# Substitutions in a minibinder against a Sphingomonadales peptidase A2 domain protein

A loop phenylalanine stood out at the target site, touched by five side chains of the starting minibinder. Two more phenylalanines lay on strands, and charged residues accompanied this hydrophobic surface. The target was a peptidase A2 domain-containing protein from Sphingomonadales, possibly a single domain of it.

Target sequence: MLVQRCALDQHRLVIPVSVSKPSFDSGTFMGHFSQERHRALVDTGAQRTVVSRTVIAEQNLFRTGHMEFSGLHGPQTHSRYLAAIGIWAHRVDSNAASASLAGTELSIFAIETPFEVVDMDDNLNFDLILGFDVLKQFSFKFDHQDKEFEMVVKP

Starting binder: QLSPEDRAEMIKWLKPMLEILEKKAAQGSPKARKLIKKLRRFLKDVMENGTIVAEAFIDFAKDFKKLIQ

The predicted pose of the binder on its target:
Amino acid sequence: MLVQRCALDQHRLVIPVSVSKPSFDSGTFMGHFSQERHRALVDTGAQRTVVSRTVIAEQNLFRTGHMEFSGLHGPQTHSRYLAAIGIWAHRVDSNAASASLAGTELSIFAIETPFEVVDMDDNLNFDLILGFDVLKQFSFKFDHQDKEFEMVVKP
Amino acid sequence: QLSPEDRAEMIKWLKPMLEILEKKAAQGSPKARKLIKKLRRFLKDVMENGTIVAEAFIDFAKDFKKLIQ
């Protein structure tokens, strides 16, 4: 079982993620992820996953189009890209589902479908926003009594 | 639009998908024949225009995975 956990006393839910060009190899879509891990904000209120321009440039993602937003301060153009996404999570024995994550090894879960992502300006707090397009694949638990958020990446 | 380099890269991994579908279609799969038509359109758009409609491709990829599992 692969899980990610955060304490609920944090102001933001940030998890380690990798992004790469998608490819098809050995009968499946996959990314060729480097060991580089990016800070991904978990945001179920975002319909689209968004990636900083620095990460897009470093990974040389496939540009697939653009979109334009009209707002109070005039139009803004954003580019769209095709990406593979991998989530770094802790391996937990399913027989010990409540076990501590301390000292457990991180393993990458490669999502076997590509995503269309939108660019954003770089910022100091995170490198990606994981939207509902990615997050709807996983089970979530908000535990008030244990003061933790849990995301089951792979049952 | 995809750069010429990105077009070549994408074509390189799209073509093995076509080979798999052609094998399935030769074995009598009607679903494989339908997916062949879609994949050939993607290949044409990438080669000639450097374009791919990502939403349609993502849906195709899901159907492809379901067929070959």
């Amino acid at each position: 079982m692969l899980v990610q956990r955060c304490a609920l006393d944090q102001h933001r839910l940030v998890i380690p993620v990798s992004v790469s060009k998608p490819s098809f190899d050995s009968g499946t879509f996959m990314g060729h992820f480097s060991q580089e891990r990016h800070r991904a904000l978990v945001d179920t209120g975002a319909q689209r996953t968004v990636v900083s321009r620095t990460v897009i440039a470093e990974q040389n993602l496939f540009r697939t189009g653009h979109m334009e937003f009209s707002g109070l301060h005039g139009p803004q153009t954003h580019s769209r890209y095709l990406a593979a996404i991998g989530i770094w999570a802790h391996r937990v024995d399913s027989n010990a589902a409540s076990a501590s994550l301390a000292g457990t090894e991180l393993s990458i879960f490669a999502i076997e479908t590509p995503f269309e992502v939108v660019d954003m300006d770089d910022n100091l707090n995170f490198d990606l926003i994981l939207g509902f397009d990615v997050l709807k694949q996983f089970s979530f638990k908000f535990d008030h009594q244990d003061k933790e958020f849990e995301m089951v990446v792979k049952p | 639009q995809l750069s010429p380099e990105d077009r070549a890269e994408m074509i390189k991994w799209l073509k093995p998908m076509l080979e798999i579908l052609e094998k399935k279609a030769a074995q009598g799969s009607p679903k494989a024949r339908k997916l062949i038509k879609k994949l050939r359109r993607f290949l044409k758009d990438v080669m000639e225009n450097g374009t791919i409609v990502a939403e349609a491709f993502i849906d195709f990829a899901k159907d492809f995975k379901k067929l070959i599992q």

Every structure and change in binding described here was predicted, and none was measured. Each step was compared with the working design, the best sequence up to that point.

Initially, the binder's helix 1 lay against target Phe62, Phe24 and Phe29, with salt bridges to Lys21. Helix 3 also reached target Phe24 and Phe29, and covered Leu82 and Pro114 through Glu116.

## Step 1: Leu2Met, Asp6Arg, Ile52His, Lys62His

Together, these substitutions made predicted binding far weaker. Binder position 2 lost target Phe62. Arg6 hydrogen-bonded to target Asn60 and Leu61, but put a positive charge beside Lys21, where aspartate had formed a salt bridge. Both changes plausibly hurt, while the two histidines had little or no target contact.

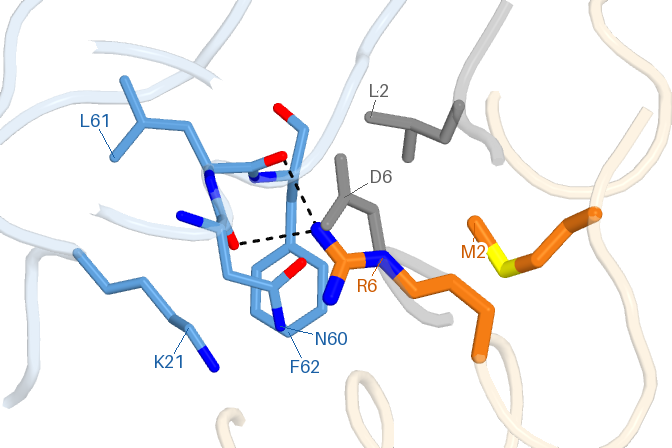
Asp6Arg and Leu2Met near target Lys21, Asn60 and Phe62, with the old binder overlaid on the new pose, old side chains gray, new ones orange and target residues blue. Dashes in these pictures mark polar contacts in a single prediction; the discussion ignores those that don't recur across predictions.

## Step 2: Leu2Val, Glu9Trp

This pair ranked far lower. Trp9 in helix 1 spread onto target Pro22 and Ser23 but gave up glutamate's salt bridge to Lys21, and the shorter Val2 no longer held target Phe62. The added surface apparently did not repay those losses.

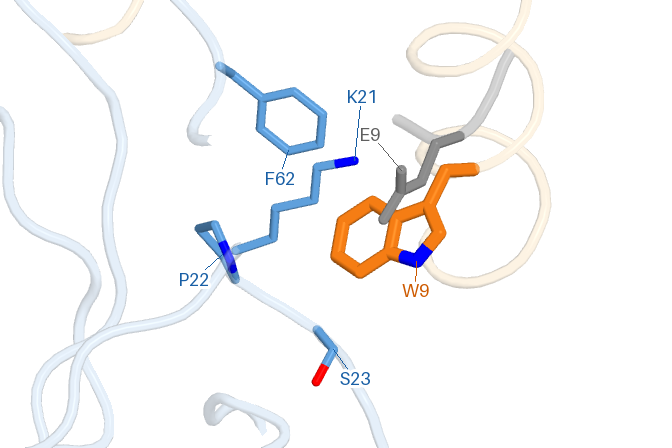
Glu9Trp beside target Lys21, Pro22, Ser23 and Phe62.

## Step 3: Glu9Leu, Met10Gln

The variant was far inferior by the score. It could not be placed reliably, so its contacts were unknown. Both original residues had touched target Phe62, and binder Glu9 had also paired with target Lys21.

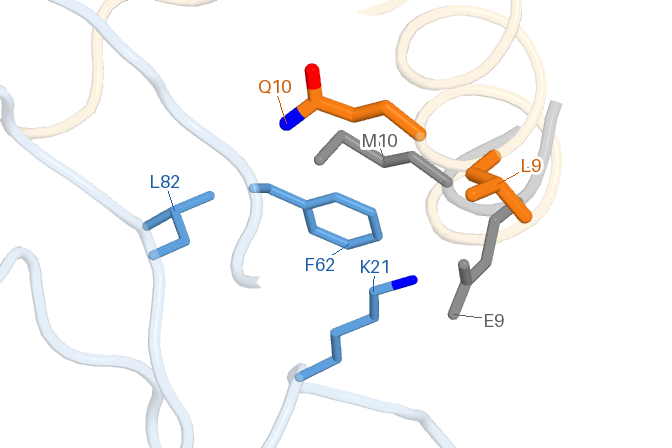
Glu9Leu and Met10Gln with target Lys21, Phe62 and Leu82.

## Step 4: Phe57Gln

Phe57Gln was predicted to diminish binding. The ring on helix 3 had rested against target Phe29, Leu82 and Pro114, whereas glutamine only grazed Leu82. A polar amide was probably a poor match for this hydrophobic patch.

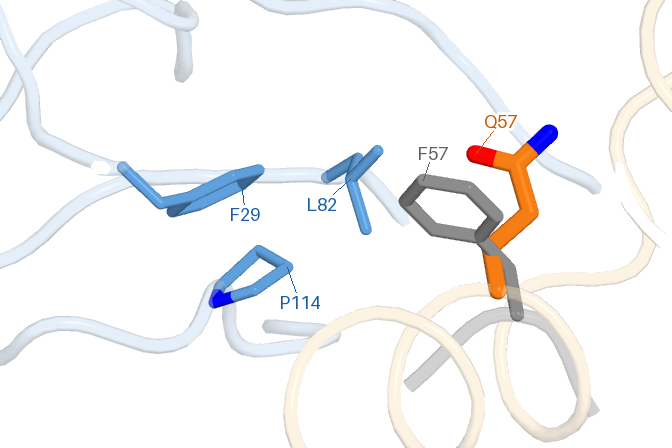
Phe57Gln with target Phe29, Leu82 and Pro114.

## Step 5: Met17Arg

Predicted binding was much weaker with Met17Arg. Methionine on helix 1 had bridged target Phe24 and Phe29; arginine kept only Phe24, and binder Trp13 and Pro16 lost contact with that ring. A charge among these aromatics seemed to disturb the surrounding fit.

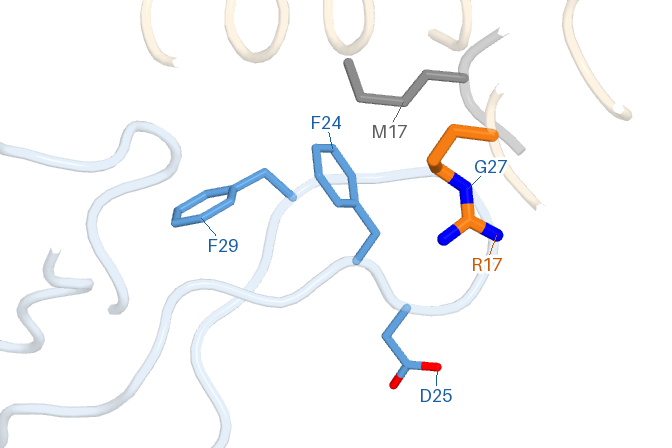
Met17Arg near target Phe24 and Phe29.

## Step 6: Leu2His

Leu2His ranked lower. Histidine in the binder's N-terminal loop hydrogen-bonded to target Arg63 instead of covering Phe62. The binder shifted, and its Asp6 lost target Lys21 and Phe62, suggesting that leucine had helped hold this end in place.

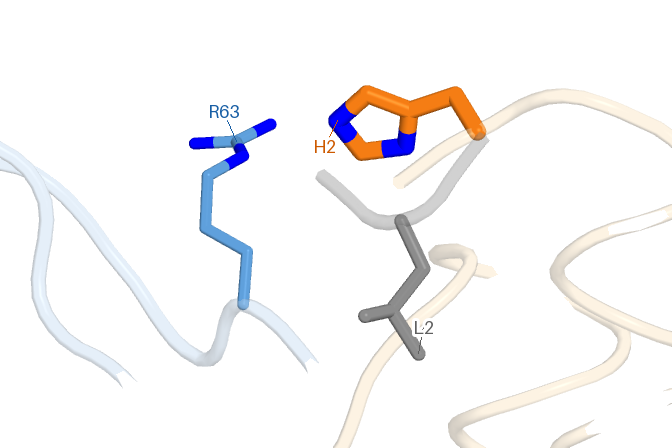
Leu2His near target Arg63, with the old binder overlaid on the new pose.

## Step 7: Asp6Lys, Glu9Asp, Met17Gln, Phe57Glu

This combination was predicted to be very harmful. No dependable model of the complex emerged. Reversing a charge beside target Lys21 and making two hydrophobic contact residues polar were possible causes, but could not be separated.

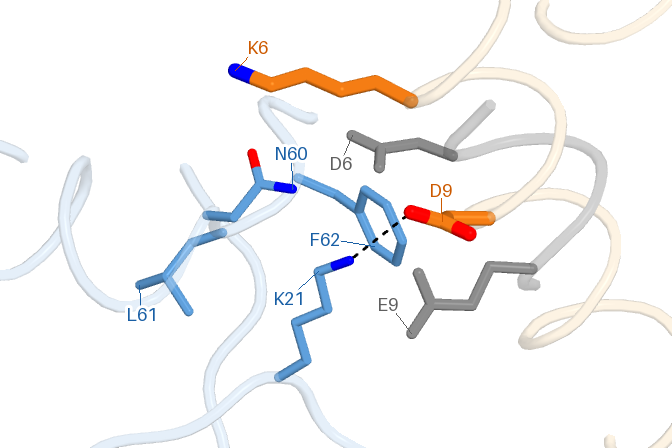
Glu9Asp and Asp6Lys with target Lys21, Asn60 and Phe62.

## Step 8: Trp13Leu, Ile58Val

The pair was predicted to boost binding. Leu13 in helix 1 kept target Pro22, Ser23, Phe24 and Phe29, but lost Phe62 and tryptophan's hydrogen bond to the Pro22 backbone. Val58 in helix 3 retained target Phe115 while releasing Leu82, Pro114 and Glu116, and binder Met10 gained target Leu82. Smaller side chains may have let the helices settle better, though neither substitution was tested alone. Both entered the working design.

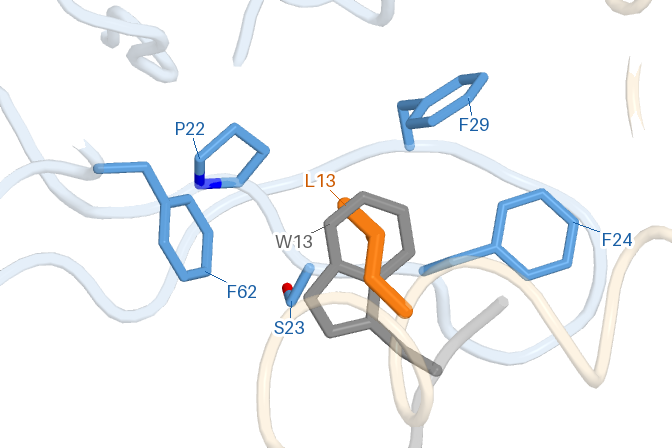
Trp13Leu with target Pro22, Ser23, Phe24, Phe29 and Phe62.

## Step 9: Met17Tyr, Phe57Leu

These two substitutions ranked far below the new working design. Tyr17 kept both aromatic partners and added hydrogen bonds to the backbone of target Thr28 and Phe29. However, Leu57 lost target Pro114, and binder Leu2 and Val58 lost target Phe62 and Phe115, respectively. The bulky tyrosine may have been accommodated at the expense of contacts elsewhere.

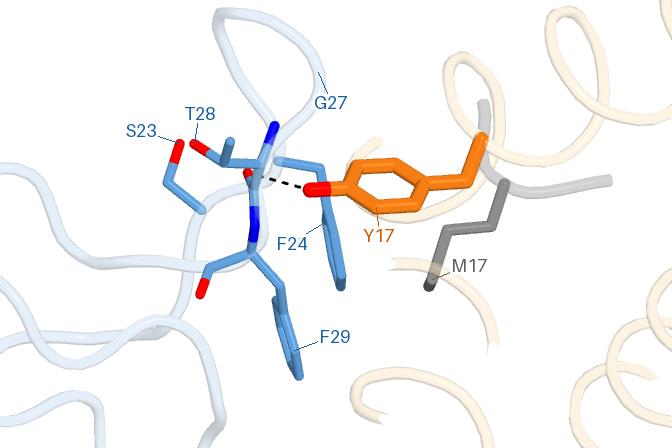
Met17Tyr with target Phe24, Thr28 and Phe29.

## Step 10: Ala54Gly

Ala54Gly was superior by the score and was carried forward. Alanine in helix 3 had pressed against target Thr64 and Glu116, which glycine only brushed, while binder Val58 now reached target Glu116. Glycine usually costs helix stability, but removing the methyl group may have eased a tight approach.

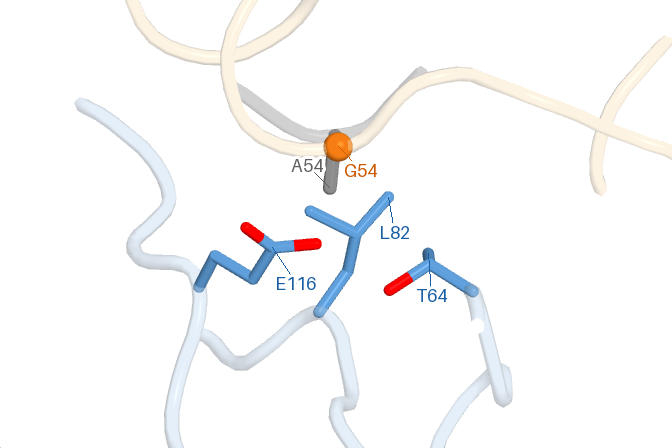
Ala54Gly near target Thr64, Leu82 and Glu116.

## Step 11: Leu13Lys, Ile52Trp, Glu55Ile, Val58Ser

Predicted binding became far weaker with this set. The placement was too uncertain to read new contacts. Binder Leu13 had faced target Phe24 and Phe29, and binder Val58 had met target Phe115, so charged or polar replacements were plausible liabilities.

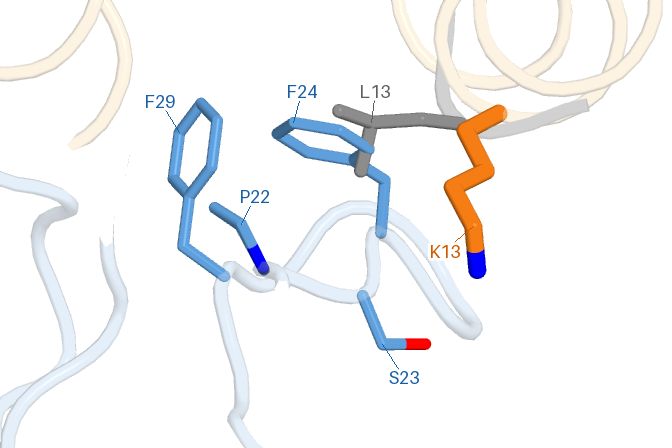
Leu13Lys with target Pro22, Ser23, Phe24 and Phe29.

## Step 12: Asp6Ala, Leu13Met, Ile52Asn, Phe64Trp

The four were predicted to diminish binding greatly. Asn52 gained a hydrogen bond to target Arg80, and Trp64 one to the backbone of target Gly27. Against that, both salt bridges to target Lys21 disappeared, Met13 missed target Phe29, and binder Leu2 and Met10 left target Phe62. The losses along helix 1 and its preceding loop probably outweighed the gains.

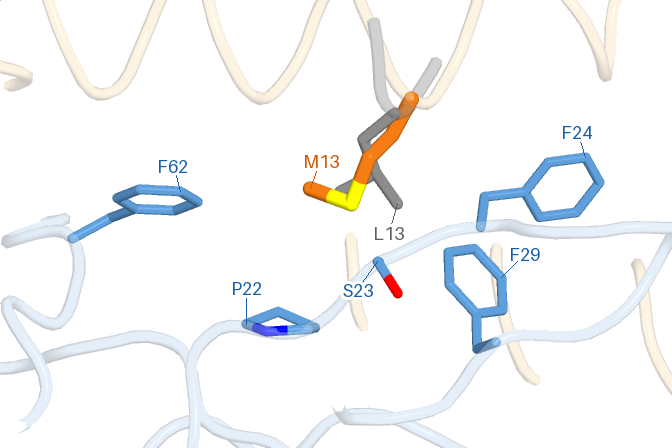
Leu13Met with target Pro22, Ser23, Phe24 and Phe29.

## Step 13: Asp6Asn, Ile52Val, Gly54His, Ile68Ala

This variant ranked much lower. Asn6 hydrogen-bonded to target Lys21 and Asn60, although both Lys21 salt bridges were lost. Val52 and His54 leaned on target Thr64, and Ala68 had no lasting contact. Crowding at binder position 54 was a reasonable suspicion, since glycine had outranked even alanine there.

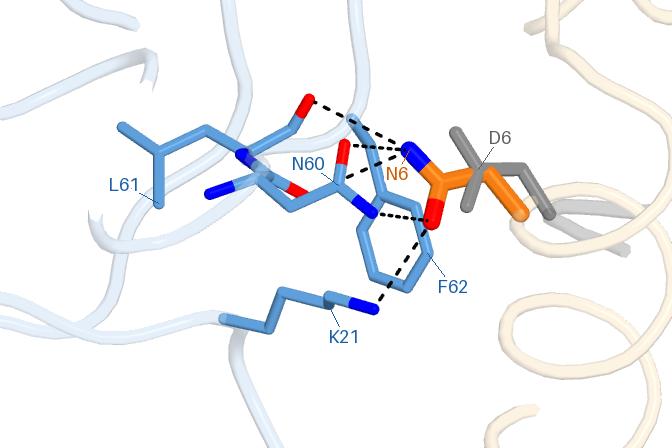
Asp6Asn with target Lys21, Asn60, Leu61 and Phe62.

## Step 14: Asp6Asn, Met17Val, Ile20Ala, Lys38Glu

Predicted binding was stronger, and all four substitutions joined the working design. The salt bridges to target Lys21 again disappeared, but Asn6 hydrogen-bonded to target Lys21 and Asn60 and to the backbone of Asn60 and Leu61. The smaller Val17 and Ala20 kept their aromatic partners, while Glu38 in helix 2 stayed off the interface.

Binder Phe64, Lys65 and Ile68 gained target Phe29, Thr113 and Thr28, respectively, so trimming helix 1 may have let helix 3 fit more closely. Asp6Asn had also appeared in the previous step and could not be credited alone.

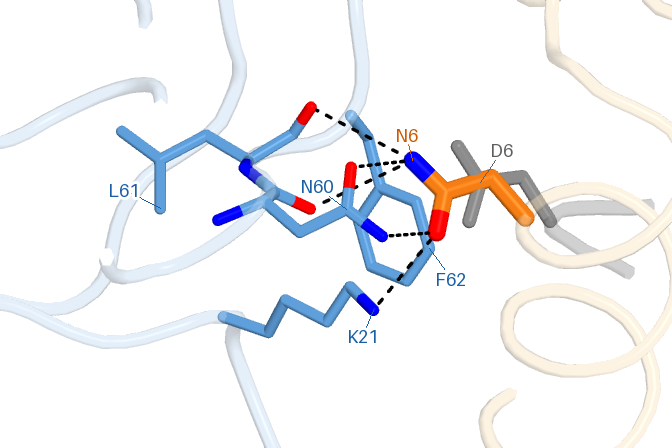
Asp6Asn beside target Lys21, Asn60, Leu61 and Phe62.

## Step 15: Phe57Leu

On its own, Phe57Leu was predicted to be harmless, ranking about level, and was not kept. Leucine lost target Phe29 and Pro114 but held Leu82. Set beside glutamine's result, this suggested that hydrophobicity mattered more than the ring. It also pointed toward Met17Tyr as the problem in step 9, although the background had since changed.

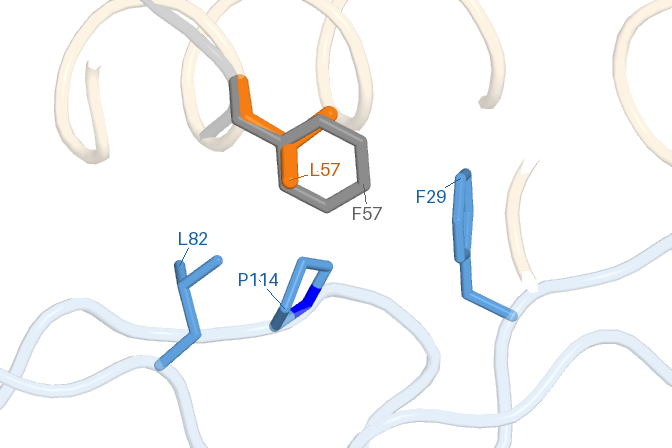
Phe57Leu with target Phe29, Leu82 and Pro114.

## Step 16: Asn6Asp, Leu13Phe, Glu55Ile, Phe57Ala

By the score, this set was far inferior. The binder shifted, with Phe13 reaching more of the hydrophobic surface and the Ile55 backbone bonding to target Thr64 and Arg80. Asp6 lost asparagine's hydrogen bonds, and Ala57 vacated target Phe29, Leu82 and Pro114. Those losses likely outweighed the new contacts, including binder Glu9's restored salt bridge.

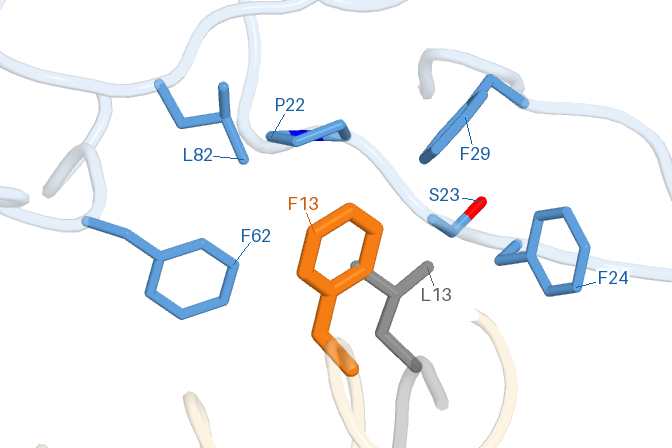
Leu13Phe with target Phe24, Phe29, Phe62 and Leu82.

## Step 17: Ile68Leu

Ile68Leu left predicted binding essentially unchanged, so isoleucine stayed. At the end of helix 3, contact with target Thr28 gave way to a faint touch on Gly27, suggesting that the Thr28 contact contributed little.

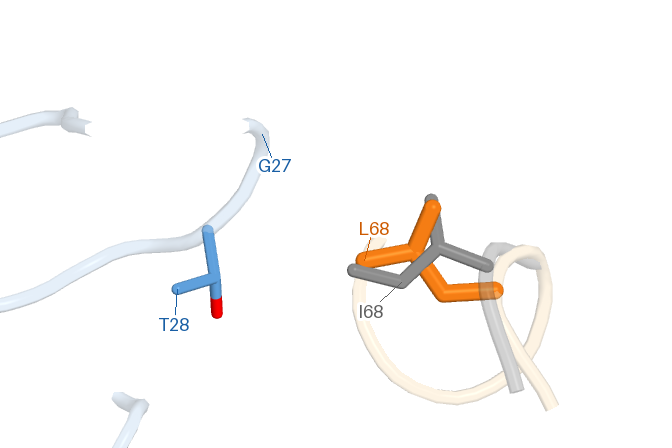
Ile68Leu near target Gly27 and Thr28.

## Step 18: Leu2Lys, Ala20Gln, Phe60Tyr, Phe64Tyr

These substitutions were predicted to be harmful. Gln20 and Tyr64 reached target Gly27, the tyrosine bonding to its backbone, while Tyr60 made no stable contact. Lys2 lost target Phe62, and binder Asn6 lost hydrogen bonds to target Lys21 and Asn60. Loosening at the binder's N-terminal end again offered a likely explanation.

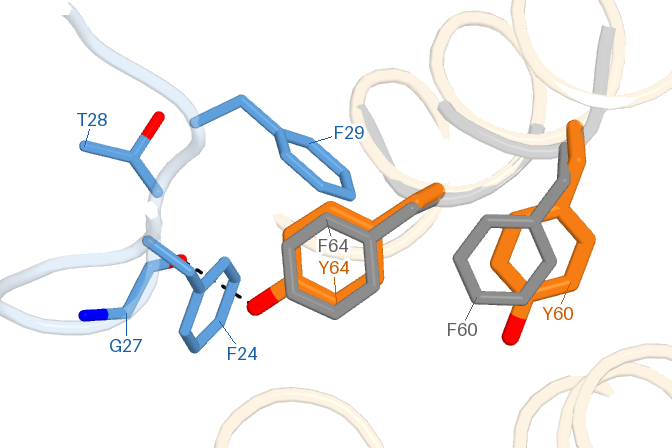
Phe64Tyr and Phe60Tyr with target Phe24, Gly27, Thr28 and Phe29.

## The resulting design and the target's preferences

The best design came from step 14 and ranked far above the start, with a confidently predicted interface. It carried Asp6Asn, Trp13Leu, Met17Val, Ile20Ala, Lys38Glu, Ala54Gly and Ile58Val.

Final binder: QLSPENRAEMIKLLKPVLEALEKKAAQGSPKARKLIKELRRFLKDVMENGTIVGEAFVDFAKDFKKLIQ

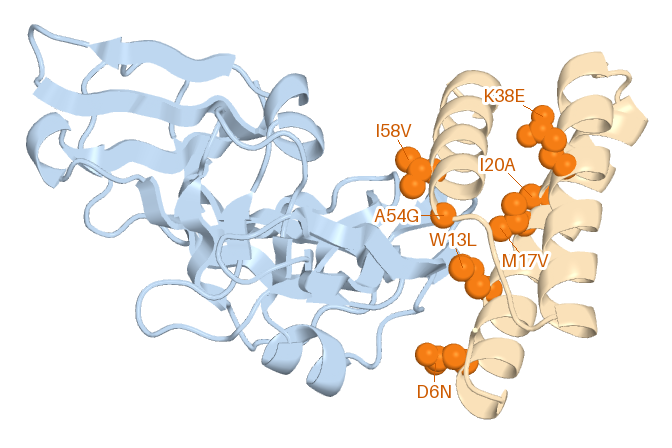
The final complex, with the target pale blue, the binder pale orange and side chains that differ from the start as orange spheres.

The predictions favored compact nonpolar side chains facing the target's Phe24 and Phe29 patch: binder Leu13, Val17 and Ala20, each adopted alongside other substitutions. Along helix 3, they favored glycine at 54, phenylalanine or leucine at 57 against target Leu82, and valine at 58, with binder Ala61 and Phe64 covering target Phe29. Around target Phe62, they favored keeping binder Leu2, Glu9 and Met10, with an asparagine or aspartate at 6 able to engage target Lys21.

They disfavored arginine at binder position 17, glutamine at 57 and every variant that replaced Leu2. Less certainly, they argued against positive charge at 6 or 13 and bulky rings at 13, 17 or 54. Overall, the predictions favored a close hydrophobic fit across both helices over extra hydrogen bonds gained at its expense.